Biochemist: The target is a site-specific integrase from Halobacteria, possibly just one domain: MGVYKQLADVPESDRLETYAAEYEGQDTWTEFLEMYLFERYNSDRFKEDARRAGRYWKAHMETCGRHHALATPEDVETWMAALLDRVQVKTAYNSYWVRVERFYWWLQWHTDHPHVYHPPLIAAAAGGAAGTVWEEKISRGRDTDNA

The starting nanobody, numbered sequentially like the target, is: EVQLVESGGGLVQAGGSLRLFCAASGFTSNLYLTAWLRQAPGKRREWVADILLGRYTSYADSVKDRFTISRDNAKNTVSLQMNSLKPEDTAIYFCARTDGLIPFGPGDDEGAYDYWGQGTQVTVSS

Folding the sequences together gives this model.
Amino acid sequence: MGVYKQLADVPESDRLETYAAEYEGQDTWTEFLEMYLFERYNSDRFKEDARRAGRYWKAHMETCGRHHALATPEDVETWMAALLDRVQVKTAYNSYWVRVERFYWWLQWHTDHPHVYHPPLIAAAAGGAAGTVWEEKISRGRDTDNA
Amino acid sequence: EVQLVESGGGLVQAGGSLRLFCAASGFTSNLYLTAWLRQAPGKRREWVADILLGRYTSYADSVKDRFTISRDNAKNTVSLQMNSLKPEDTAIYFCARTDGLIPFGPGDDEGAYDYWGQGTQVTVSS
Repeated sequence: MGVYKQLADVPESDRLETYAAEYEGQDTWTEFLEMYLFERYNSDRFKEDARRAGRYWKAHMETCGRHHALATPEDVETWMAALLDRVQVKTAYNSYWVRVERFYWWLQWHTDHPHVYHPPLIAAAAGGAAGTVWEEKISRGRDTDNA
Repeated sequence: EVQLVESGGGLVQAGGSLRLFCAASGFTSNLYLTAWLRQAPGKRREWVADILLGRYTSYADSVKDRFTISRDNAKNTVSLQMNSLKPEDTAIYFCARTDGLIPFGPGDDEGAYDYWGQGTQVTVSS
């Protein structure tokens, strides 16, 4: 199974938007929390933060007309832009980006999900608001690895 | 102009129920988060529940399983059904709303919301 890093390289039949019927009505975010995330992190604060991020992500994706597991890279870009209009980059990264990024990594490795690319990382590679938030991740990595 | 008006408060015995309403005048087609908050005498304002798009709900642990938030788009109202009321639920209850789906900060912060109602008193006697 290949993992595509650019949307242009993804065959049309593997684009996430083609799976809308399979995802209708499913709460894939809660599946992610219960099957993966809460098995690894179970403090009350962590759980509340993860549920809140999911609520905001689902609401945004509803306005985009797509299921929260089937985002386009542009859906991620518009969400990051909306977040940066209201919160600082550090908050957008720590409270929201990290959880949606992990959600899509989990989907890529899950045997029952067809995810062969990672919409948040593709959005970040294109720059814009997603790229700005991604730069916060890179800055944090440099701070911890090399002073 | 958007205005928020709470109603449905009053005096109730412990174990009883009340239903609060938040009526918005003007615009219900916009994408908003609506929250209920409460403030007891001498205490900090406390987030109680919120609702996004009429379907994505969340509750403070202290009210979970007793309170239900819902939205009626036809009537331009958000309601809070409060069951199994306790004396510690006594407070002024406020509804608040954002312009958009994300508050400006922590949900209990005054600055997190763009619009506020004037509040309605709920008193729970033992």

Structural biologist: All structures and binding effects here come from computed models of the complex, not from measurements.

Biochemist: Does binding drop if the nanobody's Ile102 goes to Asn and Pro103 to Trp?

Structural biologist: Yes, it is predicted to drop sharply. In the original CDR3, Ile102 rests on target Leu83 and makes a backbone hydrogen bond with target Arg86, while Pro103 meets target Tyr56. The variant has no reliable pose, and neither substitution can be blamed alone. The start remains the working design.

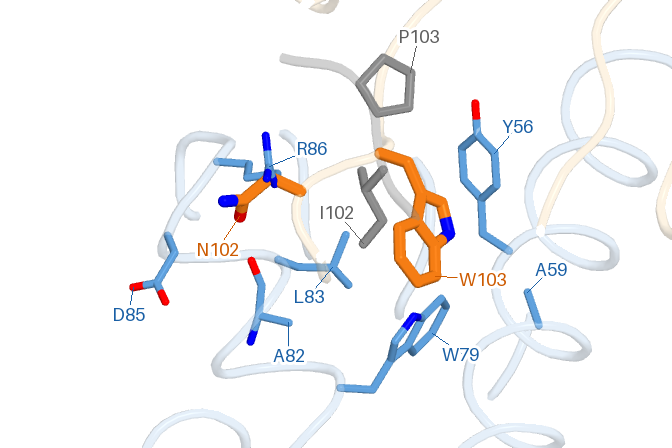
Ile102 to Asn and Pro103 to Trp are overlaid on the earlier pose, with old side chains gray, new ones orange, and target residues, including Tyr56, Leu83 and Arg86, blue. Throughout, dashed lines are the polar contacts of just the one model drawn; some don't hold up in repeat predictions, and the text doesn't count them.

Biochemist: I'm worried Phe104 to Ala might wreck binding. Should I be?

Structural biologist: No, predicted binding improves. This CDR3 ring lies against target Arg86, whereas alanine only grazes Arg86 and Val87. The contacts don't explain the gain, but this becomes the working design.

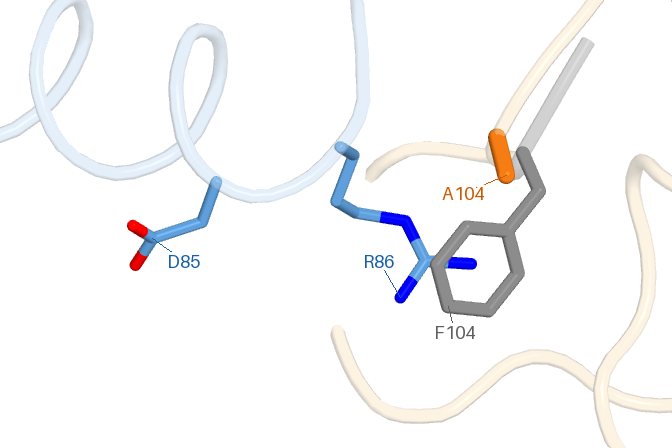
Phe104 to Ala is shown with target Asp85 and Arg86.

Biochemist: What's the verdict on Leu31 to Thr with Tyr56 to Met?

Structural biologist: Unfavorable: much weaker predicted binding. Binder Leu31 only brushes target Thr63, but binder Tyr56 covers target Arg55, Lys58 and Ala59 and hydrogen-bonds to Glu62. The variant cannot be placed confidently. Losing the tyrosine is a plausible cause, though not isolated here.

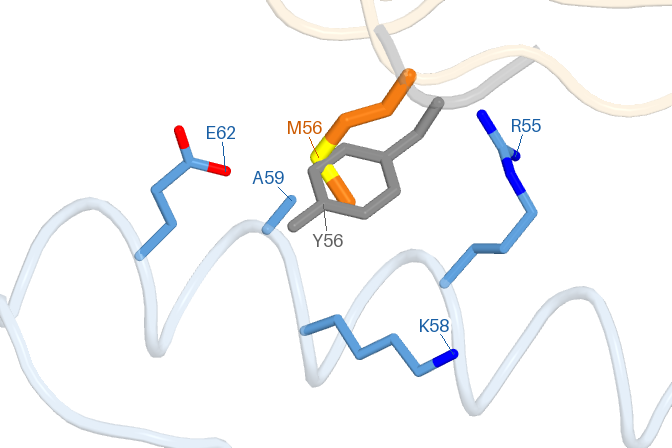
Binder Tyr56 to Met is shown with target Arg55, Lys58, Ala59 and Glu62.

Biochemist: Does binding fall with binder Arg55 to His?

Structural biologist: No, it stays level in the prediction. A hydrogen bond replaces the salt bridge to target Glu62, and binder Leu53 picks up target Thr63, perhaps compensating. The working design keeps arginine.

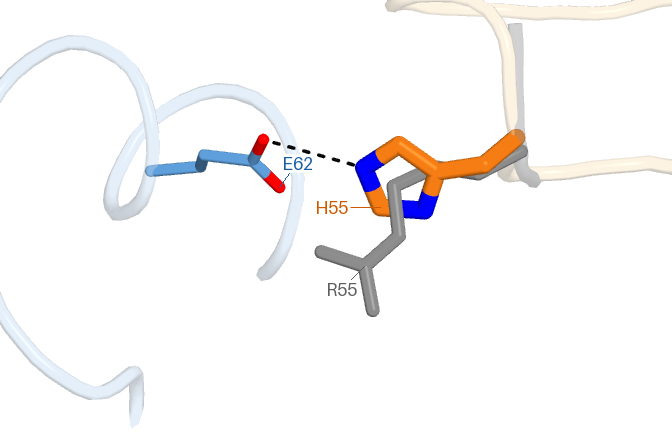
Binder Arg55 to His is shown with target Glu62.

Biochemist: Should I worry about Leu53 to Ile?

Structural biologist: Yes, binding is predicted to worsen greatly. This CDR2 leucine sits on target Ala59 and Glu62, and isoleucine leaves no dependable pose. Branching nearer the backbone may fit poorly against that helix.

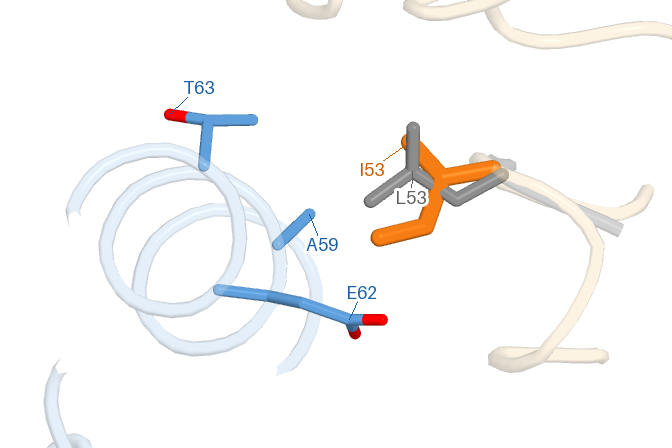
Leu53 to Ile is shown with target Ala59, Glu62 and Thr63.

Biochemist: How does Ser58 to Tyr fare?

Structural biologist: Unfavorably: modelled binding is weaker. Serine lies against target Arg55, and tyrosine reaches Arg51 as well. The extra contact doesn't pay, perhaps because the position suits a small side chain.

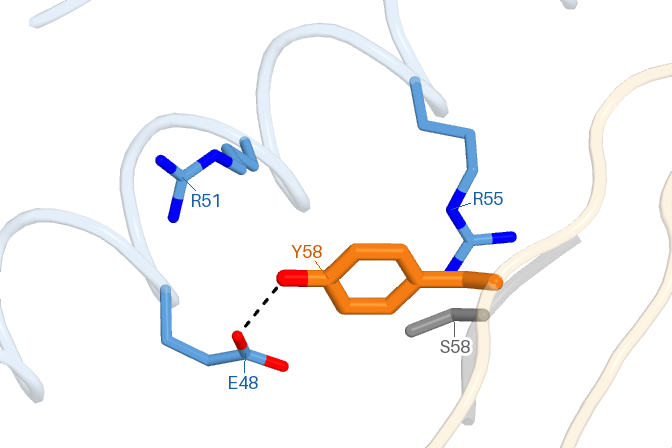
Ser58 to Tyr is shown with target Glu48, Arg51 and Arg55.

Biochemist: Does binding go down after Ser58 to Ala plus Gly107 to Pro?

Structural biologist: No, it is predicted to rise. Alanine keeps the contact with target Arg55, and proline meets target Arg52, where glycine had no steady partner. Binder Leu53 and Arg55 also gain packing on target Thr63 and Glu62, respectively. Proline may stiffen CDR3, but the credit can't be divided. Both join the working design.

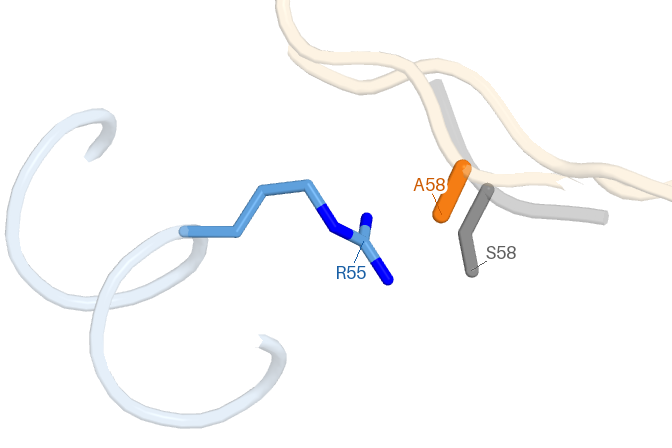
Ser58 to Ala is shown with target Arg55.

Biochemist: Could Ile102 to Trp damage binding?

Structural biologist: Yes, the predicted loss is large. Isoleucine nestles against target Trp79 and Leu83. Tryptophan keeps those and the backbone bond to Arg86, adding target Tyr56 and Ala82. The contacts alone don't explain the loss, though the ring may be too bulky.

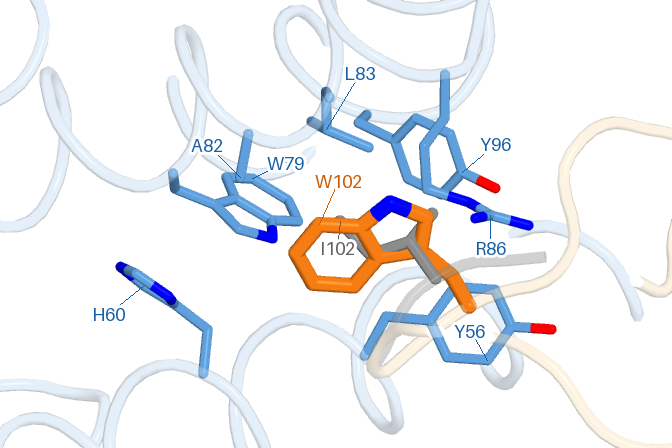
Ile102 to Trp is shown with target Tyr56, Trp79, Ala82, Leu83 and Arg86.

Biochemist: What's the verdict on Thr98 to Tyr?

Structural biologist: Unfavorable: weaker computed binding. Threonine hardly reaches target Arg86, while tyrosine leans on it and hydrogen-bonds to it. However, binder Ile102 loses its backbone bond to that arginine, and binder Leu33 loses target Tyr56. That seems a poor trade.

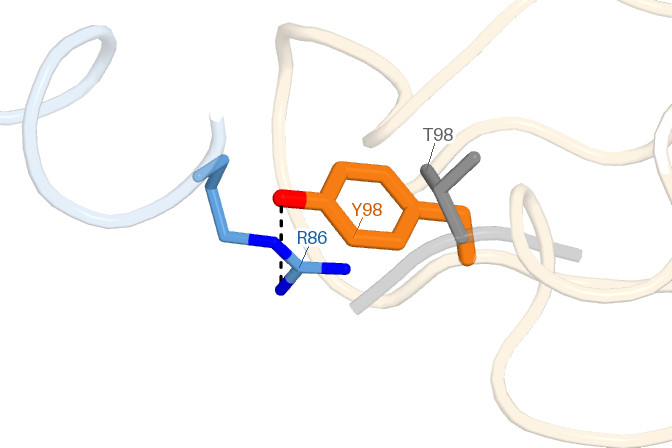
Thr98 to Tyr is shown with target Arg86.

Biochemist: Does binding decline with Leu101 to Asn and Ile102 to Glu?

Structural biologist: Yes, steeply, in the prediction. Leu101 only skims target Tyr56, Ala59, His60 and Thr63, while Ile102 occupies the target's Trp79 and Leu83 patch. No convincing pose remains, plausibly because polar side chains suit this greasy surface badly.

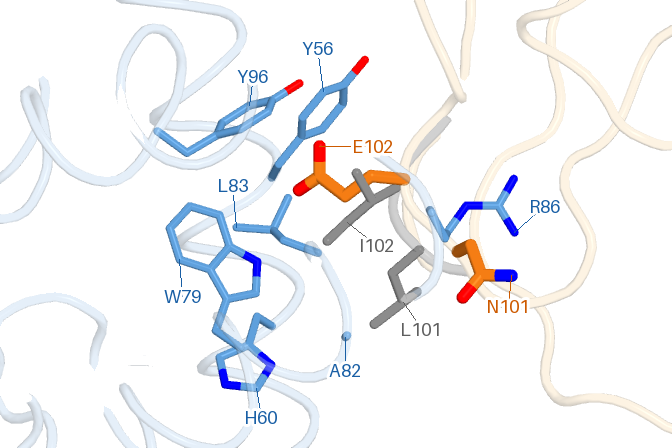
Leu101 to Asn and Ile102 to Glu are overlaid on the earlier pose, with target Trp79, Leu83 and Arg86.

Biochemist: Should binder Arg55 to Glu concern me?

Structural biologist: Yes, binding is expected to worsen. The salt bridge to target Glu62 gives way to neighboring negative charges, which probably repel.

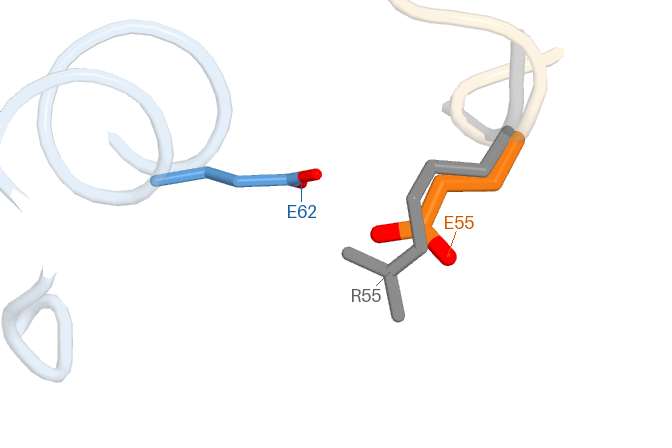
Binder Arg55 to Glu is shown with target Glu62.

Biochemist: Where does Asp50 to Ile leave binding?

Structural biologist: With no real predicted change. The salt bridge to target Arg55 dwindles to a faint touch. Meanwhile binder Leu101 gains target Ala59, and binder Ile102 trades packing on target Trp79 for Ala82 and Arg86, possibly offsetting the loss. Aspartate stays.

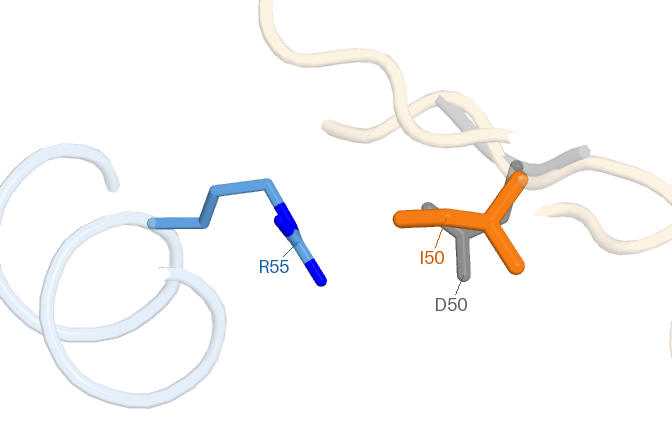
Asp50 to Ile is shown with target Arg55.

Biochemist: Does binding weaken with binder Leu33 to Tyr and Arg55 to Tyr?

Structural biologist: Yes, it is predicted to weaken greatly. Leu33, in CDR1, rests on target Tyr56, and binder Arg55 pairs with target Glu62. With both tyrosines the pose is uncertain, and either or both could be responsible.

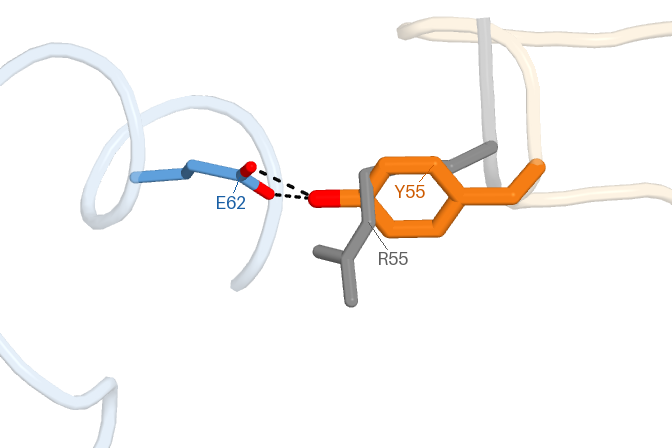
Binder Arg55 to Tyr is shown with target Glu62.

Biochemist: I'm uneasy about binder Tyr56 to Asp. Should I be?

Structural biologist: Yes, modelled binding worsens. Aspartate gains a salt bridge and a backbone hydrogen bond with target Arg55, but gives up target Lys58, Ala59 and Glu62. Binder Leu53 and Arg55 also lose some packing. A charge pair apparently cannot replace the ring's broad coverage.

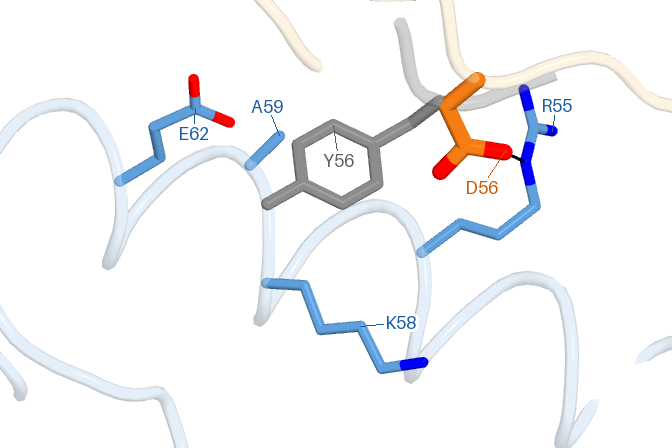
Binder Tyr56 to Asp is shown with target Arg55, Lys58, Ala59 and Glu62.

Biochemist: And the verdict on binder Tyr56 to Leu?

Structural biologist: Unfavorable: weaker predicted binding. Leucine retains target Arg55 and Ala59 but loses Lys58 and the Glu62 hydrogen bond. Hydrophobicity alone seems insufficient without tyrosine's reach and hydroxyl.

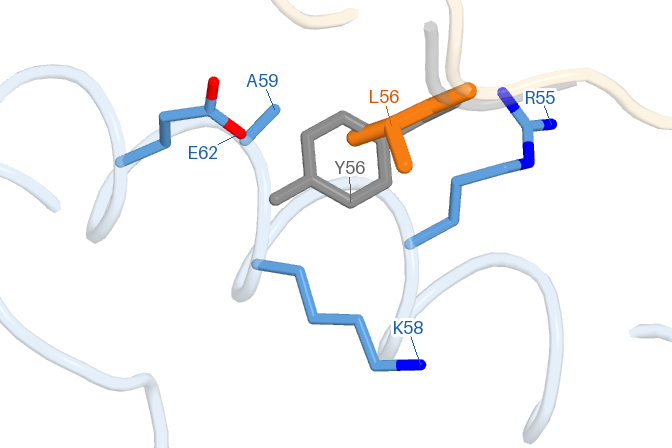
Binder Tyr56 to Leu is shown with target Arg55, Lys58, Ala59 and Glu62.

Biochemist: Does binding fall when binder Tyr56 to Leu comes with Ala112 to Leu?

Structural biologist: Yes, it is predicted to fall far below the working design. Ala112 only brushes target Arg86, and the pair yields no trustworthy pose. Since Leu56 alone costs less, Leu112 probably adds harm, at least in this combination.

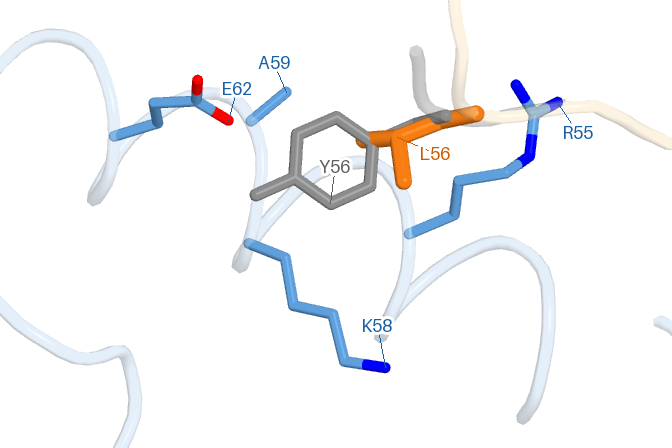
Binder Tyr56 to Leu, from this pair, is shown with target Arg55, Lys58, Ala59 and Glu62.

Biochemist: Might Pro103 to Leu spoil binding?

Structural biologist: No, it seems to leave predicted binding alone. Both side chains lie against target Tyr56, and packing gains and losses elsewhere may cancel. The working design keeps proline.

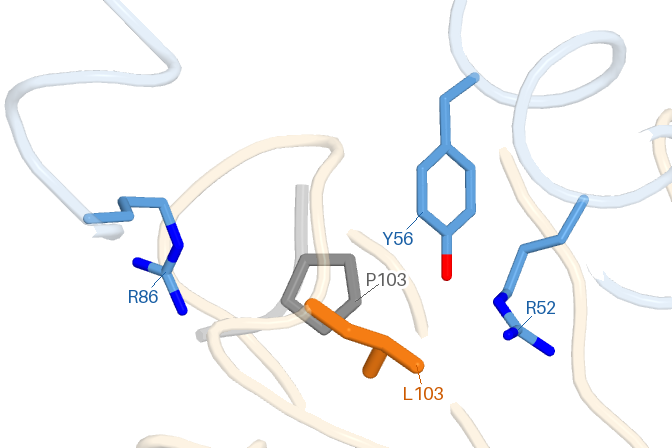
Pro103 to Leu is shown with target Arg52, Tyr56 and Arg86.

Biochemist: What's the verdict on Asp99 to Arg?

Structural biologist: Favorable: stronger predicted binding, so it enters the working design. Aspartate scarcely contacts target Arg86, and arginine puts a like charge nearby, which doesn't explain a gain. The benefit may be indirect: binder Leu101 and Ile102 gain target Ala59 and Ala82, respectively, although binder Leu53 loses target Thr63.

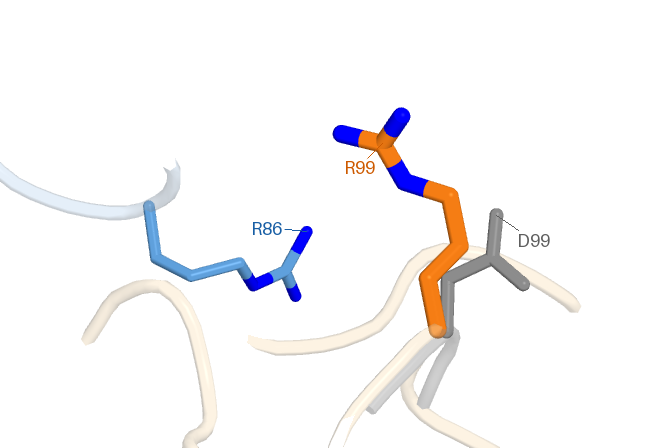
Asp99 to Arg is shown with target Arg86.

Biochemist: Which design is best overall?

Structural biologist: The one combining Ser58 to Ala, Asp99 to Arg, Phe104 to Ala and Gly107 to Pro. Its interface is confidently modelled, and its predicted binding is far better than the start's: EVQLVESGGGLVQAGGSLRLFCAASGFTSNLYLTAWLRQAPGKRREWVADILLGRYTAYADSVKDRFTISRDNAKNTVSLQMNSLKPEDTAIYFCARTRGLIPAGPPDDEGAYDYWGQGTQVTVSS

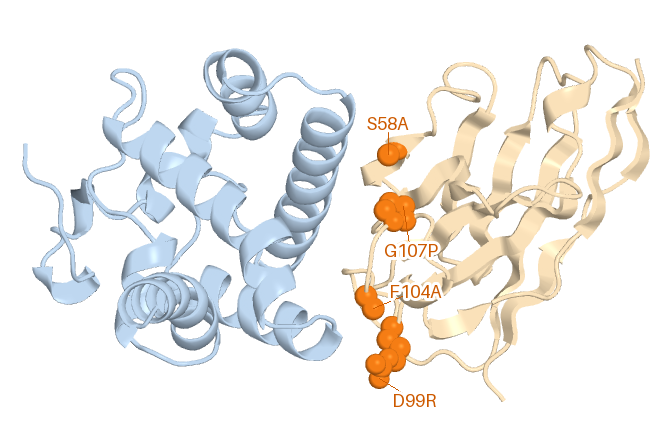
The final complex shows the target in pale blue, the binder in pale orange, and side chains that differ from the start as orange spheres.

Biochemist: So what does this target want from a binder?

Structural biologist: The predictions favor CDR2 lying along the target helix from Arg55 to Glu62. On the binder, that means leucines at 52 and 53, tyrosine at 56, and a partner for target Glu62 at 55, either arginine or histidine. In CDR3 they favor a medium-sized hydrophobic residue, Ile102, against target Ala82 and Leu83, with its backbone bond to Arg86 intact. Binder Asp114 pairs with that same arginine, and binder Leu33 and Pro103 cover target Tyr56.

They also prefer binder Ala104, Arg99, and Ala58 together with Pro107, while tolerating isoleucine at 50 and leucine at 103. They disfavor isoleucine at 53, glutamate at 55, aspartate or leucine at 56, large rings at 58, 98 or 102, and a polar pair at 101 and 102. Added contacts alone don't ensure better predicted binding.